# Designing an antibody Fv against Trypanosoma Peroxin-14

Target, Peroxin-14: GAMAWPEESEKRKRVSSAVQFLHDSRVKITPAANKIQFLKSKGLTTEEVCEAFEKAGQTIPLDEIKKIMN

Starting Fv, with heavy (HC) and light (LC) chains each numbered sequentially: VH: QVQLVESGGGLVKPGGSLRLSCAASGFTSGDAFMSWVRQAPGKGLEWVGRISLKANGGTTDYAAPVKGRFTFSRDDSKNTLYLQMSSLKTEDTALYYCTTEIFDISGIADLESYWGQGTLVTVSS VL: DIQMTQSPSSLSASVGDRVTITCRASQSIDNDLNWYQQKPGKAPKFLIYAASRLAGGVPSRFRGSGSGTDFTLTISSLQPEDFATYYCQQDDYGSSTFGQGTKVEIK

All structures and outcomes here are computed rather than measured, and each change in binding reflects how a model rates the predicted interface.

## The CDR-H3 loop

HC Leu111 only grazes target Arg26, so what does the swap L111F do?

It comes out behind in the prediction, and the starting design remains the reference. The ring just brushes target Asp24 and Arg26, while HC Phe103 loses target Val27. The extra bulk may disturb the loop.

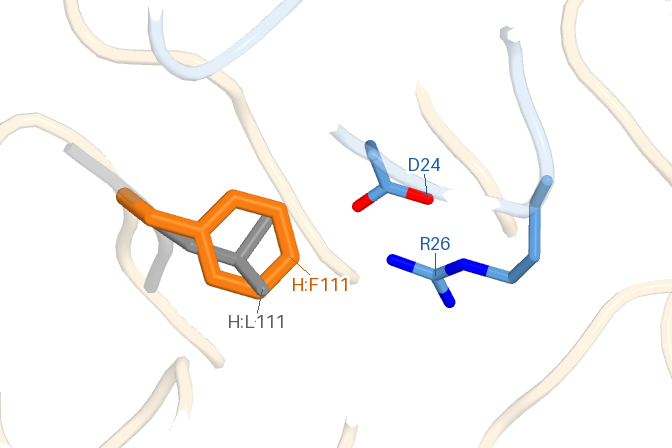
HC L111F near Asp24 and Arg26, with the old side chain gray, the new one orange and target residues blue. The close-ups each come from a single predicted structure, whose polar contacts are dashed; the text follows the consensus of the predictions, so the two can differ.

HC Phe103 lies against target Phe21, Asp24 and Val27, and HC Ile105 against Arg14, Ser17 and Lys42. What happens with F103Y and I105S together?

The prediction puts this design behind. The model cannot place it reliably, so its contacts are unknown. Making two hydrophobic contact residues more polar may be costly, but neither swap can be singled out.

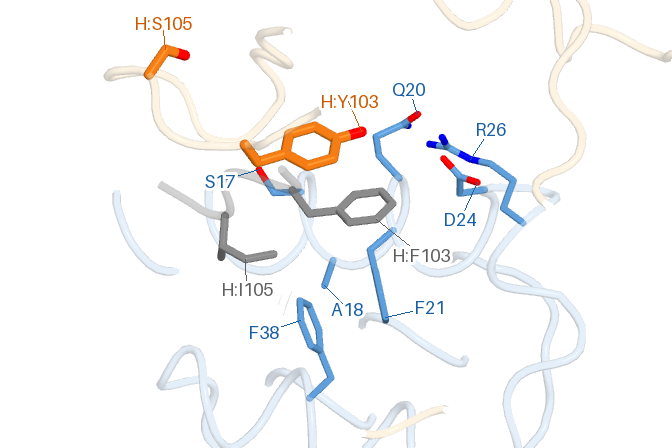
HC F103Y and I105S, overlaid on the reference's pose, near target Ser17, Phe21 and Asp24.

## CDR-H1, CDR-H2 and the light chain

HC Ala55 touches target Asn34 and Phe38, while LC Ala50 has no consistent partner. How does a design with HC A55L and LC A50Y fare?

It comes out ahead in the prediction and becomes the reference. HC Leu55 meets target Thr30 and Phe38 and keeps the backbone hydrogen bond to Asn34. LC Tyr50 rests on target Gln20 and Asp24, hydrogen-bonding to the latter. Both plausibly cover surface beyond alanine's reach, though their shares cannot be separated.

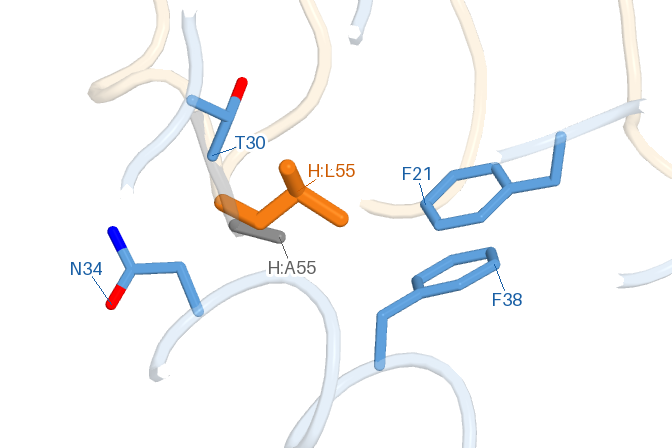
HC A55L beside target Thr30, Asn34 and Phe38.

LC Asp32 hydrogen-bonds to target Ser25. What follows from D32Q?

The design is about level with the reference and is not kept. Glutamine hydrogen-bonds to both Asp24 and Ser25 of the target, suggesting that the charge is dispensable and another bond adds little.

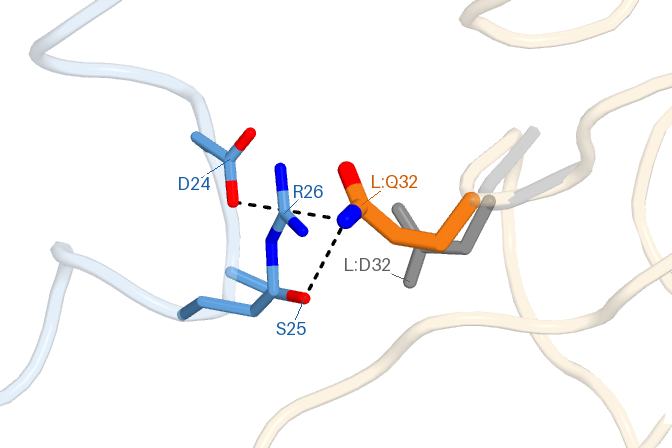
LC D32Q near target Asp24, Ser25 and Arg26.

HC Phe33 sits against target Arg26 and Val27. What does adding a hydroxyl with F33Y do?

This design falls behind in the prediction. Tyrosine keeps only the Arg26 contact, although HC Gly107 and Asp110 gain bonds to target Lys13. The hydroxyl may be poorly accommodated near the nonpolar valine.

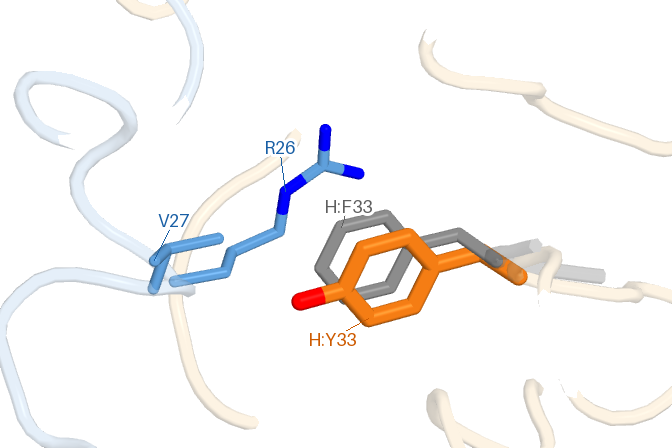
HC F33Y beside target Arg26 and Val27.

## CDR-H3, CDR-H2 and the target's helices

In the reference, HC Gly107 makes only faint contact with target Lys13. How does G107K compare?

It trails in the prediction. The lysine merely skims target Ser17. The loop may need glycine's flexibility, and a positive charge could be unwelcome near target Lys13.

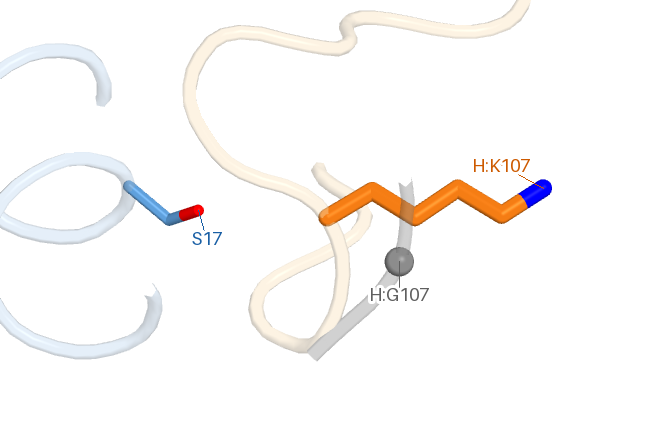
HC G107K near target Ser17.

HC Asn56 hydrogen-bonds to target Thr30 and the backbone of Arg26. What is the effect of N56L?

The design moves ahead in the prediction and is the new reference. Leucine nestles against target Phe21 and Thr30. Nonpolar contact apparently makes up for the two lost hydrogen bonds, even as the salt bridge from HC Asp31 to target Lys42 drops out.

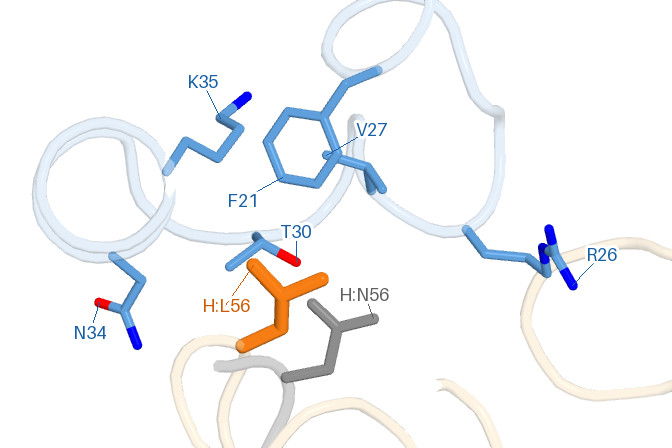
HC N56L among target Phe21, Arg26 and Thr30.

HC Ile105 touches target Arg14, Ser17 and Lys42, and its backbone bonds to Ser17. What comes of I105F?

Phenylalanine comes out ahead in the prediction and is carried forward. It contacts target Ser17, Ala18, Phe21, Phe38, Leu39, Lys42 and Leu44, probably filling a hydrophobic pocket between the helices that isoleucine only partly enters. HC Asp104 now makes a backbone bond to Ser17 and the HC Asp31 salt bridge returns, while HC Phe103 leaves target Phe38.

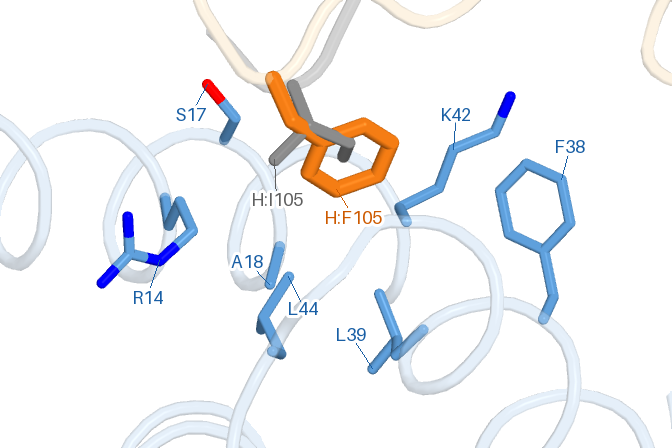
HC I105F among target Ala18, Phe38, Leu39 and Leu44.

HC Asp110 forms a salt bridge with target Lys13, hydrogen-bonds to Ser17 and touches Gln20, while HC Leu111 grazes Arg26. How do D110T and L111Q perform together?

The pair lands behind in the prediction. Threonine keeps Ser17 and Gln20 but not the salt bridge, glutamine hardly reaches the target, and LC Tyr50 loses target Asp24. Either swap could be responsible, perhaps by shifting the loop.

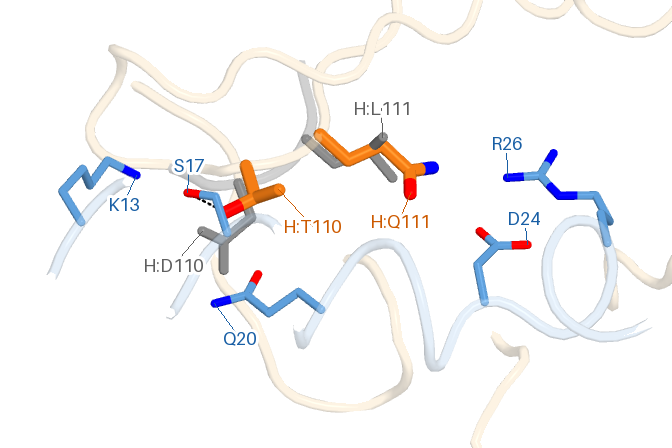
HC D110T and L111Q near target Lys13, Ser17, Gln20 and Arg26.

HC Phe105 occupies the pocket between the helices, and LC Asp32 bonds to target Ser25. What if HC F105I is combined with LC D32L?

In the prediction, the combination comes out behind. Isoleucine loses target Ala18, Phe21, Leu39 and Leu44, and LC Leu32 trades its hydrogen bond for contact with target Arg26. Salt bridges to target Lys13 and Lys42 also vanish. The emptier pocket is a likely cause, given the earlier single swap, but D32L may contribute.

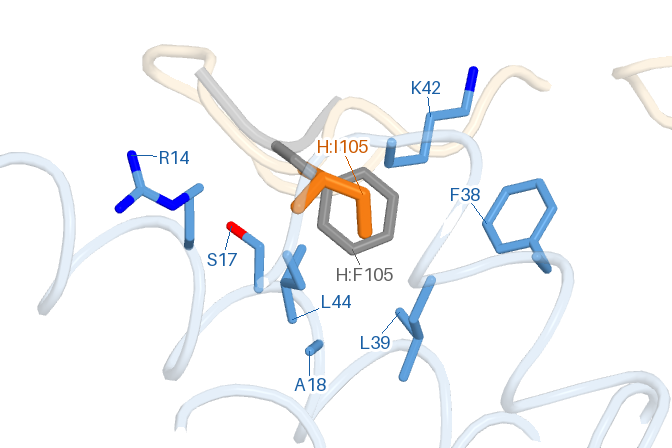
HC F105I near target Arg14, Ser17, Phe38 and Lys42.

HC Asp104 and Ile108 bond through their backbones to target Ser17 and Lys13, respectively. Where do D104L and I108R leave the design?

They put it ahead in the prediction, and both join the reference. The same backbone bonds persist and neither side chain gains a partner, so the contacts do not explain the result.

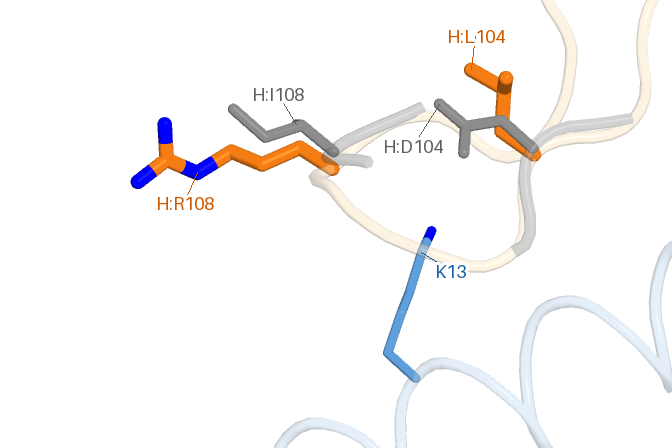
HC D104L and I108R near target Lys13.

## Polar contacts around the pocket

HC Asp31 pairs with target Lys42, and the backbone of HC Ala109 bonds to target Lys13. What do D31G and A109Q bring?

The prediction places this design behind. Neither new residue holds a lasting contact, and HC Leu104, Gly107 and Arg108 lose their backbone bonds to the target. The lost salt bridge, a displaced CDR-H3 or both could account for it.

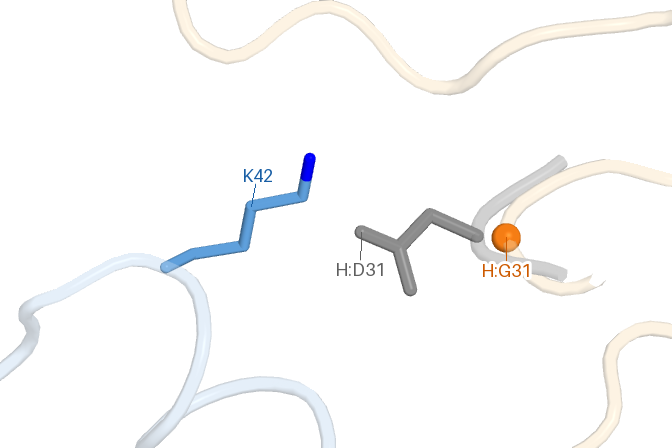
HC D31G near target Lys42.

HC Leu56 now touches target Phe21, Thr30, Asn34 and Lys35, and LC Tyr93 touches Ile29. How does HC L56N fare with LC Y93L?

The prediction is essentially unchanged, and the reference stands. Asparagine restores its hydrogen bonds to target Arg26 and Thr30, while LC Leu93 contacts Arg26 and Ile29. The swaps may offset each other, or leucine at HC 56 may matter less in this background.

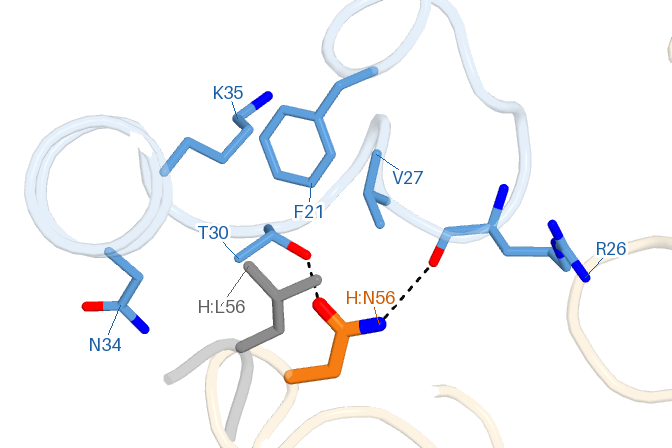
HC L56N among target Phe21, Arg26, Thr30 and Asn34.

HC Asp110 still engages target Lys13, Ser17 and Gln20. What does D110Q do alone?

It roughly ties with the reference and is not adopted. Glutamine hydrogen-bonds to target Ser16 and leans on Ser17 and Gln20, while the salt bridge and the loop's backbone bonds to Lys13 disappear. The new contacts may compensate, and the charge appears not to be essential.

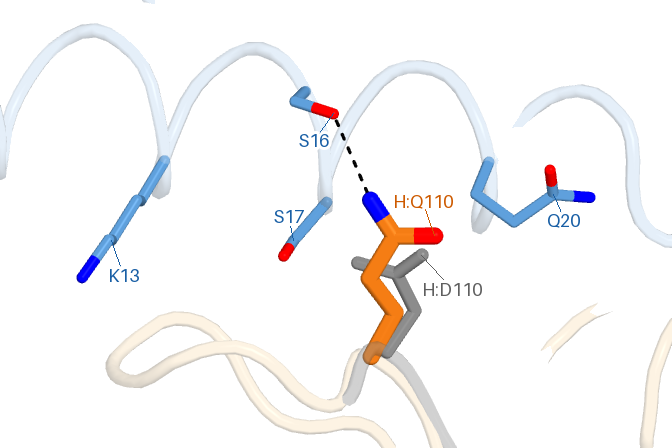
HC D110Q near target Lys13, Ser16, Ser17 and Gln20.

The backbone of HC Gly107 now bonds to target Lys13. How does G107Y turn out?

Tyrosine comes out behind in the prediction. It lies against Lys13, but the backbone bonds from HC 107 through 109 are lost. Since lysine also fell behind here, the loop probably has little tolerance for a large side chain at this position.

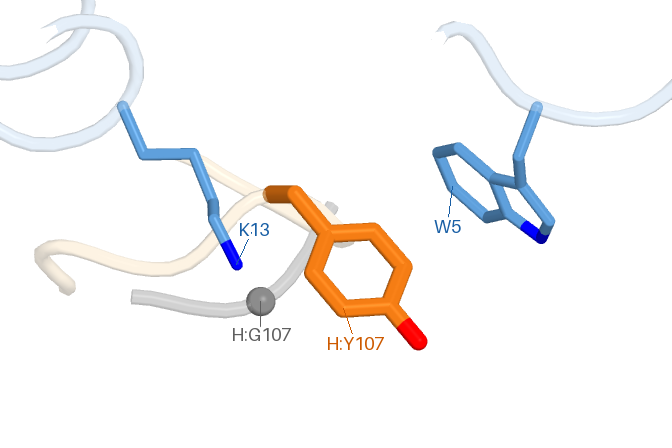
HC G107Y near target Trp5 and Lys13.

## What Peroxin-14 wants from a binder

The best design carries HC A55L, N56L, D104L, I105F and I108R with LC A50Y, and comes out far ahead of the start in the prediction.

Its sequence: VH: QVQLVESGGGLVKPGGSLRLSCAASGFTSGDAFMSWVRQAPGKGLEWVGRISLKLLGGTTDYAAPVKGRFTFSRDDSKNTLYLQMSSLKTEDTALYYCTTEIFLFSGRADLESYWGQGTLVTVSS VL: DIQMTQSPSSLSASVGDRVTITCRASQSIDNDLNWYQQKPGKAPKFLIYYASRLAGGVPSRFRGSGSGTDFTLTISSLQPEDFATYYCQQDDYGSSTFGQGTKVEIK

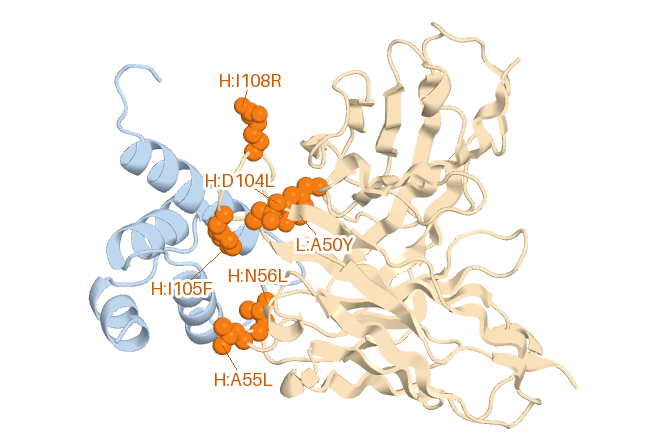
The final complex, with the target pale blue, the binder pale orange and changed side chains as orange spheres.

The predictions favor hydrophobic side chains around target Phe21 and Phe38: phenylalanine at HC 105 in the pocket, HC Phe103 beside it, and leucines at HC 55 and 56. LC Tyr50, introduced together with HC Leu55, covers target Gln20 and Asp24.

In the modelled complex, acidic residues surround this core: HC Glu101 and LC Asp91 pair with target Arg26, and HC Asp31 with Lys42, though none is tested alone. Glutamine serves about as well as aspartate at HC 110 and LC 32. HC Leu104 and Arg108 are favored as a pair, for reasons unknown.

The predictions argue against a smaller side chain at HC 105, a hydroxyl on HC Phe33, an aromatic ring at HC 111 and bulky replacements for HC Gly107.